# Heavy- and light-chain mutations at a helical face of a Pseudomonas type VI secretion protein

The target was a type VI secretion protein from Pseudomonas, and the sequence shown may be only one domain of it. The binder was an antibody Fv, a heavy and a light variable domain, numbered sequentially along each chain.

Target sequence: MSLRFVSPPPVPLGSITTAFPSSLRLEAEGLSQILGLTRLATHRGIEVKIGEENLIIPYRIHHEGDEQACGQLTGVQSILYSCLLTRHYDGRVRQRQLECILSVHEPWIVPFVFQLTGEYVIEILNTVEAHLSEISPTLYGSFIRDNQNYFQATQDRMISYWDCYYRTQYKHRSDYVGFQVFSKFHEFAENY

Starting design: VH: EVKLEESGGGLVQAGGSMKLSCVASGFIFFFYFMNWVRQSPEKGLEWVAEILSGSPPSATHYAESVKGRFSISRDDSRSTVYLQMNNLRAEDTGIYYCTRSLFPDDGVADYWGQGTSVTVSS VL: DIVLTQSPASLAVSPGQRATISCRPSESVSTSKSSKLNWFQQKPGQPPKLLIYAASNLYSGVPARFTGSGSGTDFSLNIHPMEEDDIAMYFCQQNYSEPPTFGGGTKLEIK

Co-folded model of the target and the binder:
Amino acid sequence: MSLRFVSPPPVPLGSITTAFPSSLRLEAEGLSQILGLTRLATHRGIEVKIGEENLIIPYRIHHEGDEQACGQLTGVQSILYSCLLTRHYDGRVRQRQLECILSVHEPWIVPFVFQLTGEYVIEILNTVEAHLSEISPTLYGSFIRDNQNYFQATQDRMISYWDCYYRTQYKHRSDYVGFQVFSKFHEFAENY
Amino acid sequence: EVKLEESGGGLVQAGGSMKLSCVASGFIFFFYFMNWVRQSPEKGLEWVAEILSGSPPSATHYAESVKGRFSISRDDSRSTVYLQMNNLRAEDTGIYYCTRSLFPDDGVADYWGQGTSVTVSS
Amino acid sequence: DIVLTQSPASLAVSPGQRATISCRPSESVSTSKSSKLNWFQQKPGQPPKLLIYAASNLYSGVPARFTGSGSGTDFSLNIHPMEEDDIAMYFCQQNYSEPPTFGGGTKLEIK
């Protein structure tokens, strides 16, 4: 099967509910009302396939938290919120929220974890690497096979960031954590 | 099964040009960096060029002896690697192998094609 | 360029015995994490085949009778027990420094 190089243009989110499967629509609507997330509708993202549905994963969000409002979230809503916060403009927020979702074994978690592997912040890649034994090879393998253009674009960003920012320190590709993570992703996609 | 099938070799006059092709199958092509490696009785095995995966223009690296004369490229939609060879010299004569890198290692080929023969006559 | 010197140029070994092939890079090919030295087998009329990568890691599907060892500027490929199927040329390769380079080869024969 031939892969296409052209990534689709970014699309507006429209609602945070489009970042999650339809089965979670009521929980996502509730989350949006509790934390005032309707302004995120104009944020842009990339479309990914999860099962038979297409979800829109935002590139970045600008959002200020509300600790009292967070206390009103259900357990499911807290996970959805963590997923959105992996898109936060502050890399330290992204890393903390990544740790919250890595142990959640749902197909719709995968694109939020995966998109972070294309980032320039090496500590985020170290976090993914440290949890590789805890994530589902089957879920990640299936996601990669269903979203090959998205995977290729993300791997390209990882390589570009290594070349631009980390190559002096990690001259050999096998010594850089990004390549170690993607080596496991190849294994998942080819063997699981 | 993994297959790498080279083509395009043959006899060419010094100063001439030739384009080699390598069609890949049996694996997820864009996962892998691809290379050309050549072999001759005089020089043995010589790495020639590498192309990384990625959207065009993909990063490329060349042996000093071919830099400026050879160009490696890939078409992921056709699972194909190319080597455009210009201003050919007698010392470019040899068997040219298309290789797949052991991801992510630099230039360690875990699979080789059967090779295509290039003869540069003076 | 890093030059890899292999010895011996040719080696004859009886089946069941031990074959040892040496590779000596002109400068160290090791980091604190790994040695960037690989071994290939090439049978007549065939392309090379990867046996060992990073000095001592056995590539998938390669028999355990192949072992690699060494560091820095002194590496060895060991084949024990030697089998008739192991008659081939053997090449080392470094991928420490661009360009990756190969040794001149060692011909392994029976007897």

## The site and the starting interface

Every structure here was modelled, and each statement about binding is a computed prediction, not a measurement.

The antibody sat on a mostly helical surface of the target, running from Ile144 to Glu190, with the target's N-terminal residues at one edge. In the starting model, heavy Phe31 in CDR-H1 lay among target Ile144, Phe151, His186, Ala189 and Glu190. Heavy Phe103 in CDR-H3 met target Phe179, Phe182, Ser183 and His186. Target Arg173 faced acidic heavy-chain residues, with salt bridges to Glu50 and Asp106. The light chain worked at the margin, where Lys36 paired with target Asp175 and Tyr96 met target His172.

## Light serine 32 to proline

This CDR-L1 mutation was predicted to be neutral, and the running best stayed as it was. Neither light Ser32 nor its proline replacement made a steady contact with the target. That probably explains why the change mattered so little.

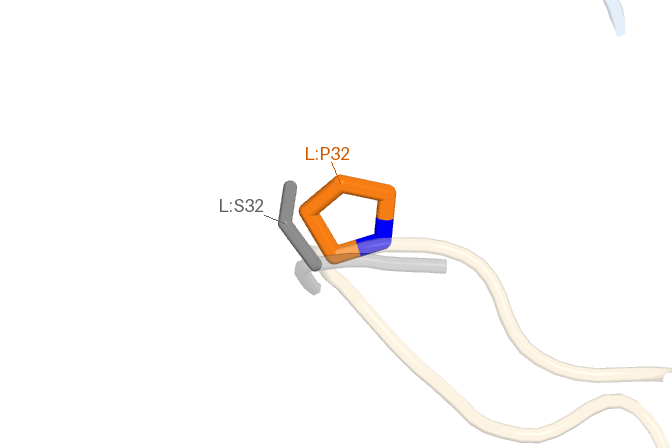
Close-up of light serine 32 to proline, with the old side chain in gray, the new one in orange and the target's residues in blue; no target residue is close enough to be drawn. Here and below, any dashes link polar atoms that lie close in one sampled model; a bond that most other predictions lack is treated as absent in the text.

## Heavy phenylalanine 31 to arginine

The mutant was strongly disfavored by the calculation, and the mutation was dropped. Heavy Phe31 had filled a largely hydrophobic part of the site, against target Ile144, Phe151 and Ala189, with His186 and Glu190 alongside. With arginine, the model could not settle on a reliable placement. A likely reason is that a charged side chain suits these hydrophobic neighbors poorly, even with Glu190 nearby.

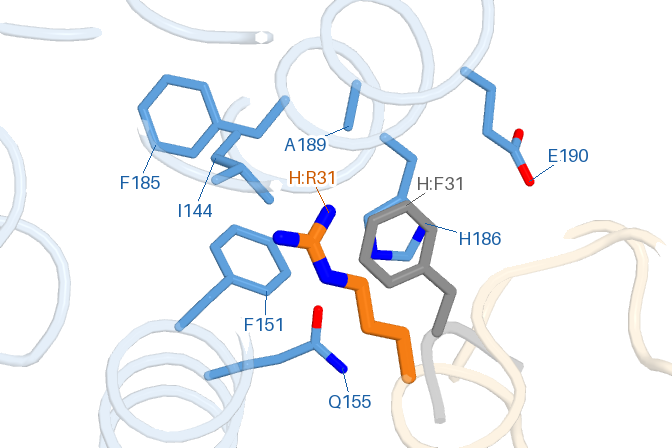
Close-up of heavy phenylalanine 31 to arginine, laid onto the earlier design's pose, with target Ile144, Phe151, His186 and Glu190 among the residues drawn.

## Heavy aspartate 105 to tyrosine

This CDR-H3 mutation was predicted to boost binding, and the mutant became the running best. Heavy Asp105 had hydrogen-bonded to target Ser174, while its backbone bonded to target Arg173. Tyrosine kept the backbone bond and rested against Ser174 instead of hydrogen-bonding to it. The gain may reflect a larger, uncharged side chain covering more of the surface.

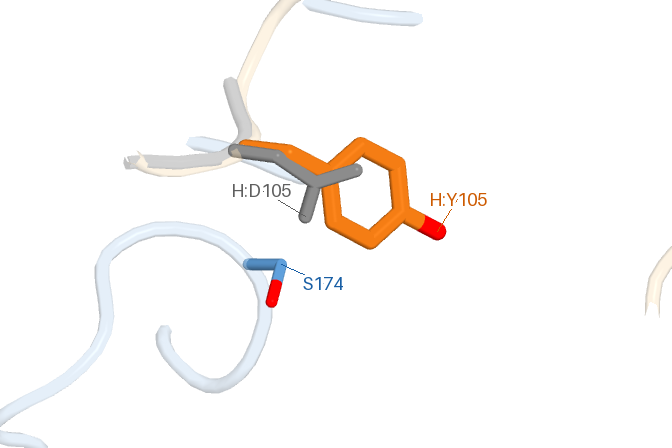
Close-up of heavy aspartate 105 to tyrosine, with target Ser174 drawn.

## Light tyrosine 96 to asparagine

By the model, this mutant was about as likely to bind as the running best, which was retained. Light Tyr96, in CDR-L3, had touched target His172 with its ring and hydrogen-bonded to it through its backbone. Asparagine lost the ring contact but kept the backbone bond, so the side chain here seems to contribute little.

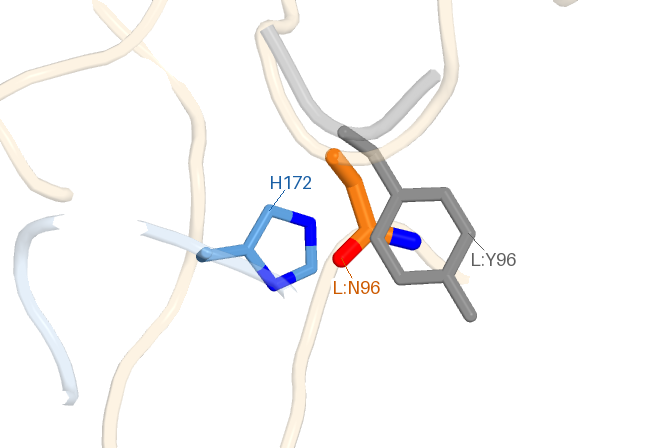
Close-up of light tyrosine 96 to asparagine, with target His172 drawn.

## Heavy glycine 54 to serine

The calculation neither favored nor disfavored this CDR-H2 mutation, and glycine was kept. The backbone of heavy Gly54 had hydrogen-bonded to target Gln152, whereas Ser54 only grazed that residue. Light Lys33 also lost its contact with target Tyr170. The contacts alone do not explain why these losses carried no predicted cost.

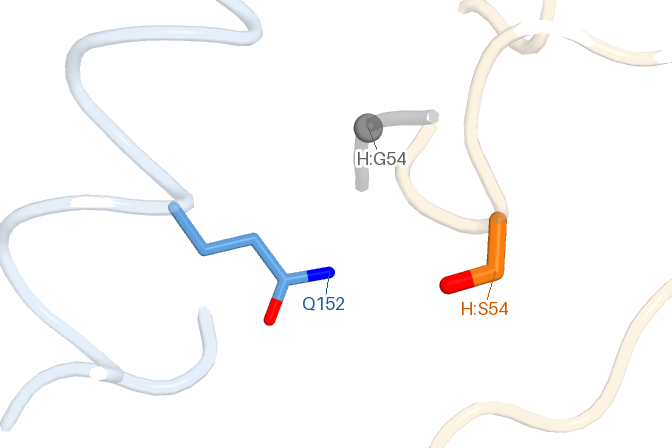
Close-up of heavy glycine 54 to serine, with the old binder laid onto the new pose and target Gln152 drawn.

## Heavy phenylalanine 103 to threonine

This mutation was predicted to be severely deleterious and was not carried forward. In the running best, heavy Phe103 in CDR-H3 sat against target Gln155, Phe179, Phe182, Ser183 and His186. The threonine mutant gave no dependable binding arrangement. Threonine is smaller and more polar, and probably could not replace the phenylalanine's hydrophobic contact.

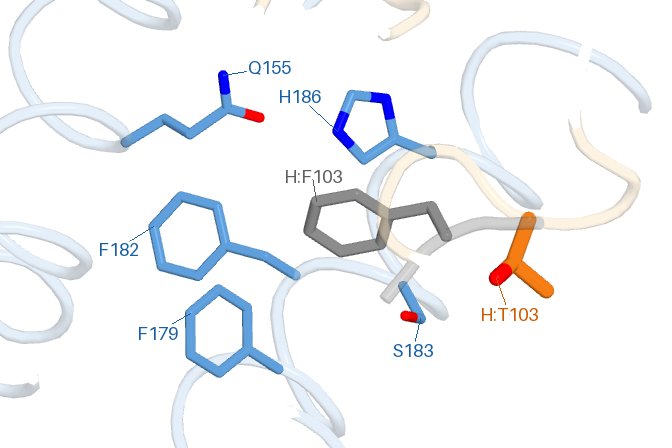
Close-up of heavy phenylalanine 103 to threonine, with target Gln155, Phe179, Phe182, Ser183 and His186 drawn.

## Heavy phenylalanine 103 to glycine

Binding was predicted to diminish sharply, and the running best was unchanged. Glycine has no side chain to set against target Phe179 and Phe182, and the model again lost confidence in how the antibody docked. The missing bulk is the simplest likely cause.

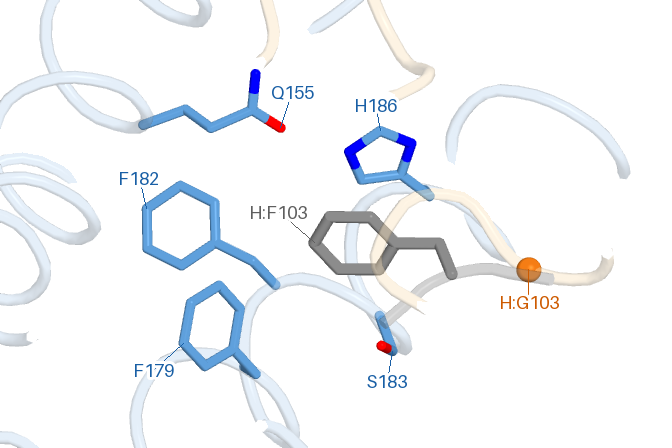
Close-up of heavy phenylalanine 103 to glycine, with target Phe179, Phe182, Ser183 and His186 among the residues drawn.

## Heavy tyrosine 105 to leucine

This mutant, made at the position changed earlier, was predicted to be neutral, and tyrosine stayed in the running best. Leucine kept the backbone hydrogen bond to target Arg173 but lost the contact with Ser174. Elsewhere, heavy Phe33 gained target Phe179 and heavy Asp76 gained a hydrogen bond to target Gln152, while the backbone bond from heavy Ile28 to target Glu190 disappeared. Since leucine ranked level with tyrosine, an aromatic ring does not appear essential here.

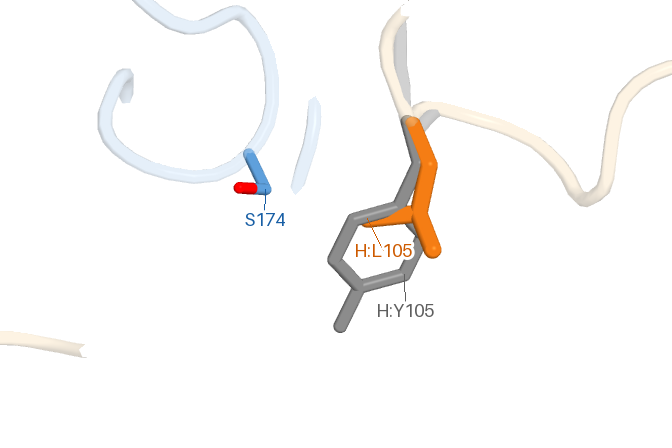
Close-up of heavy tyrosine 105 to leucine, with target Ser174 drawn.

## Heavy glutamate 50 to tryptophan

The mutant was far less likely to bind, by the model, and was set aside. Heavy Glu50, in CDR-H2, had formed a salt bridge with target Arg173. Tryptophan cannot form one, and no trustworthy pose emerged. Lost charge, added bulk or both could be responsible; this mutation does not separate them.

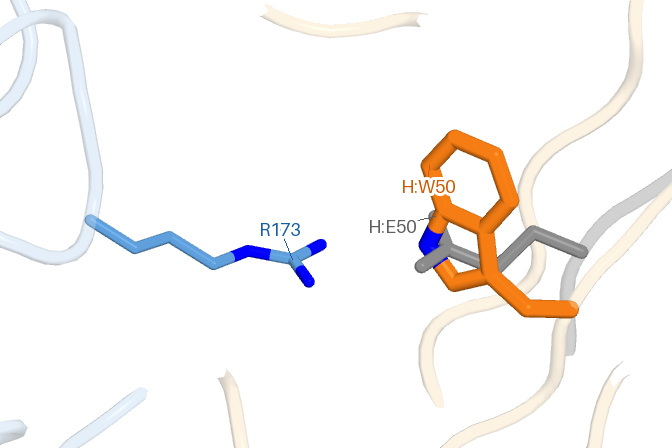
Close-up of heavy glutamate 50 to tryptophan, with target Arg173 drawn.

## Heavy phenylalanine 103 to glutamate

The calculation heavily disfavored this mutation, and phenylalanine remained. Glutamate brought a negative charge to the place where Phe103 had met target Phe179 and Phe182, and the predicted docking became unreliable. A charged group is probably a poor match for those aromatic neighbors.

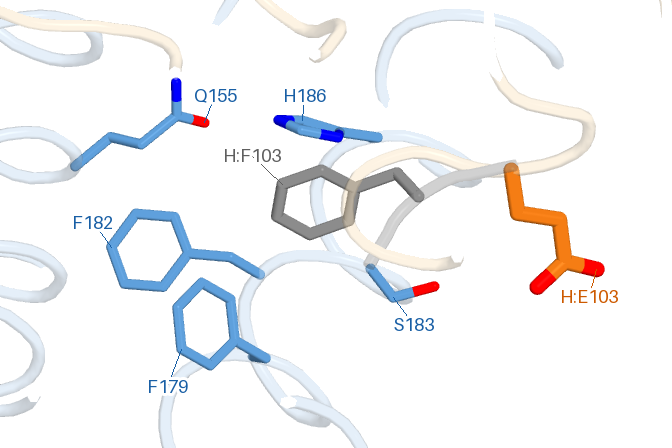
Close-up of heavy phenylalanine 103 to glutamate, with target Gln155, Phe179, Phe182 and His186 among the residues drawn.

## Heavy serine 55 to proline

This CDR-H2 mutation was predicted to diminish binding, and it was rejected. Heavy Ser55 had hydrogen-bonded to target Asp156 through both backbone and side chain, and had rested on target Phe5. Proline only grazed these residues, and heavy Asp106 lost its packing against target Arg173. Proline's side chain cannot hydrogen-bond and its ring restricts the backbone, which may account for the drop.

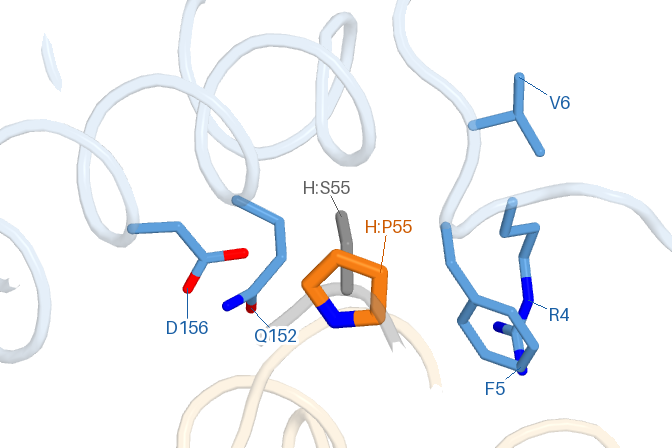
Close-up of heavy serine 55 to proline, with target Phe5, Gln152 and Asp156 among the residues drawn.

## Heavy phenylalanine 103 to leucine

Leucine was predicted to be strongly deleterious, and the running best held. Its side chain only brushed target Ser183 and His186, losing Gln155, Phe179 and Phe182, while neighboring heavy Pro104 lost its backbone hydrogen bond to target Arg173. Leucine is hydrophobic too, so hydrophobicity alone was apparently not enough; the size and flat shape of the aromatic ring probably matter.

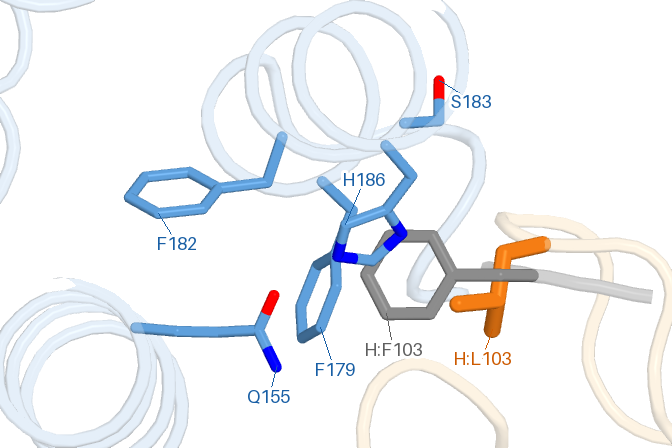
Close-up of heavy phenylalanine 103 to leucine, with target Gln155, Phe179, Phe182, Ser183 and His186 drawn.

## Heavy phenylalanine 31 to tyrosine

The mutant was less likely to bind, by the model, and phenylalanine was kept. Tyr31 still met target Phe151, His186, Ala189 and Glu190 but lost Ile144, and neighboring heavy Phe30 lost its contact with Phe151. The added hydroxyl, which is polar and takes up space, may fit this hydrophobic environment less well.

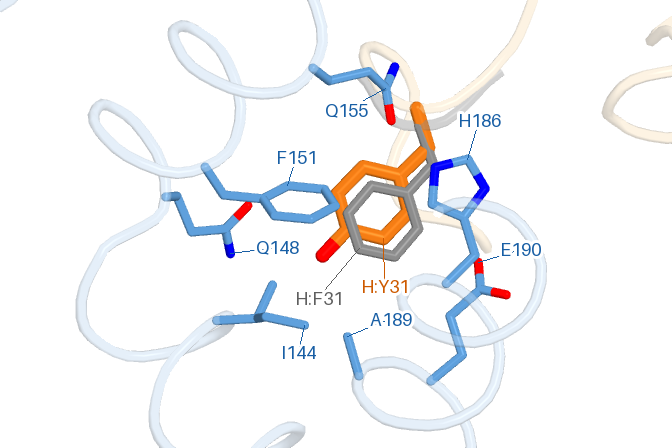
Close-up of heavy phenylalanine 31 to tyrosine, with target Ile144, Phe151, His186 and Glu190 among the residues drawn.

## Heavy serine 55 to asparagine

Here the prediction was neutral, and serine stayed. Asparagine kept the backbone hydrogen bond to target Asp156 but lost the side-chain bond and the contact with Phe5. Heavy Ile28 also lost its backbone bond to target Glu190. The retained backbone bond may be why asparagine was tolerated where proline was not.

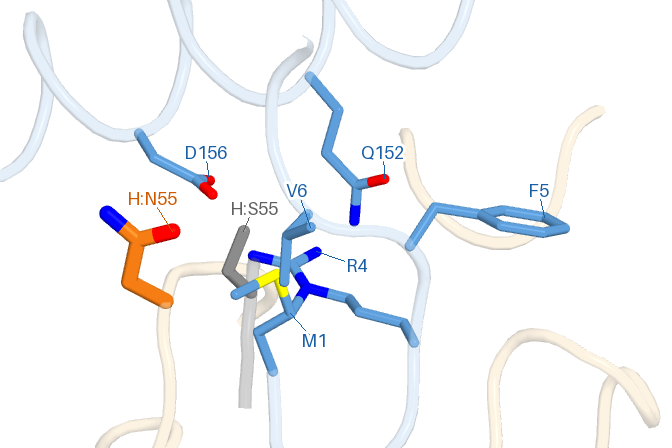
Close-up of heavy serine 55 to asparagine, with target Phe5, Gln152 and Asp156 among the residues drawn.

## Light lysine 33 to tyrosine

This CDR-L1 mutation left predicted binding essentially unchanged, and lysine was retained. Both side chains rested against target Tyr170 and Asp175. Because the contacts carried over, a positive charge at this position does not seem to be required.

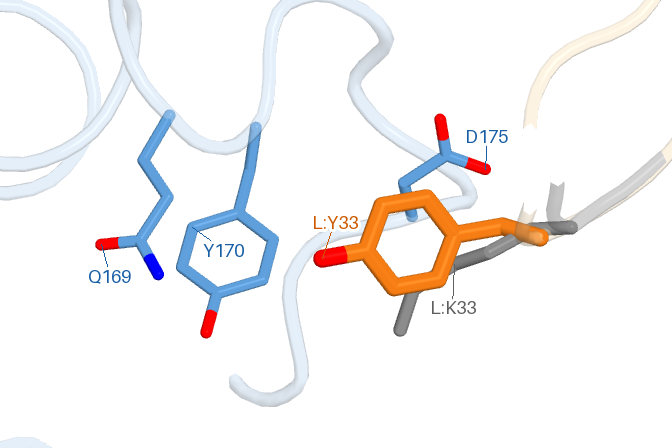
Close-up of light lysine 33 to tyrosine, with target Gln169, Tyr170 and Asp175 drawn.

## Heavy proline 56 to phenylalanine

This CDR-H2 mutation was favored by the calculation, and the mutant replaced the running best. Heavy Pro56 had touched target Phe5; Phe56 instead lay against target Ile159. Heavy Ser58 gained a hydrogen bond to target Asp163, heavy Phe33 reached Phe179, and heavy Asp76 bonded to Gln152. In exchange, heavy Ile28 lost its contacts with Glu190, and heavy Ser55 moved off Phe5. A larger hydrophobic side chain beside Ile159 is a plausible source of the gain. The Phe33 and Asp76 contacts also appeared in the leucine 105 mutant without any predicted improvement, so they are unlikely to explain it alone.

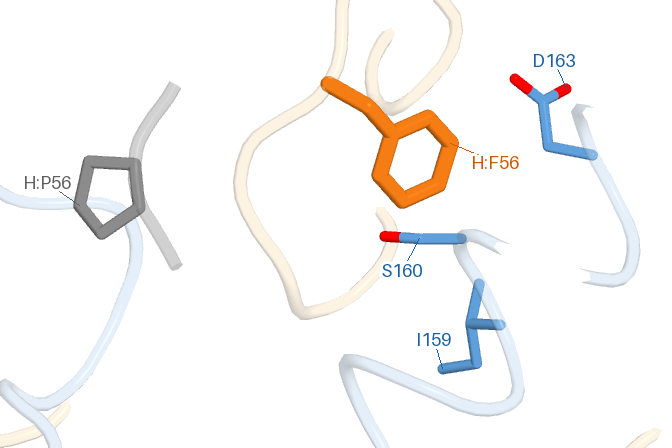
Close-up of heavy proline 56 to phenylalanine, with the old binder laid onto the new pose and target Ile159, Ser160 and Asp163 drawn.

## The final design

The last running best was the overall best. It carried heavy aspartate 105 to tyrosine and heavy proline 56 to phenylalanine, and its predicted binding ranked far better than that of the starting design.

Final design: VH: EVKLEESGGGLVQAGGSMKLSCVASGFIFFFYFMNWVRQSPEKGLEWVAEILSGSFPSATHYAESVKGRFSISRDDSRSTVYLQMNNLRAEDTGIYYCTRSLFPYDGVADYWGQGTSVTVSS VL: DIVLTQSPASLAVSPGQRATISCRPSESVSTSKSSKLNWFQQKPGQPPKLLIYAASNLYSGVPARFTGSGSGTDFSLNIHPMEEDDIAMYFCQQNYSEPPTFGGGTKLEIK

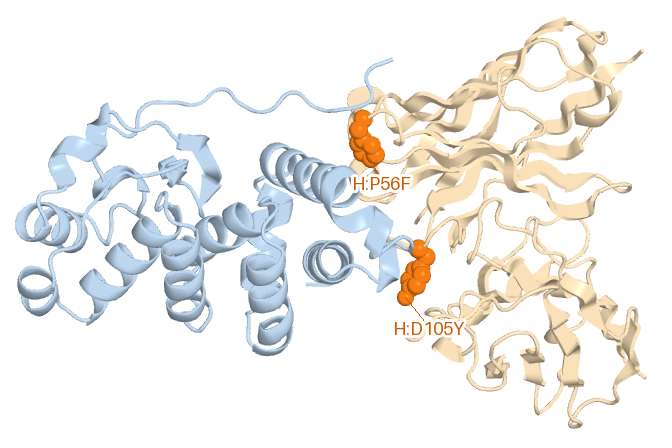
The whole final complex, with the target in pale blue, the binder in pale orange and the side chains that differ from the start shown as orange spheres.

## What this target wants from a binder

The predictions favored a heavy-chain interface built around aromatic anchors. The clearest was heavy Phe103, set among target Phe179, Phe182, Ser183 and His186: threonine, glycine, glutamate and leucine were all strongly disfavored there. Small, polar, charged or merely aliphatic replacements are best avoided. Heavy Phe31 also favored a plain phenylalanine, since tyrosine was worse and arginine far worse.

Target Arg173 was met by acidic residues, and keeping heavy Glu50 is the prudent choice. Only tryptophan was tried there, so the need for a negative charge is likely but not isolated.

At heavy position 105, a larger uncharged side chain was favored over aspartate, with tyrosine and leucine about equal. At position 56, phenylalanine was favored over proline, probably through Ile159; other large side chains were not tested. At position 55, proline is to be avoided, while serine and asparagine were equally acceptable. The backbone bond to target Asp156 may have helped there, although in the final model heavy Ser53 bonded to Asp156 instead.

Heavy position 54 and light positions 32, 33 and 96 tolerated the single replacement tried at each. They look like places to adjust other properties, whereas the predictions tied the largest losses to heavy positions 31, 50 and 103.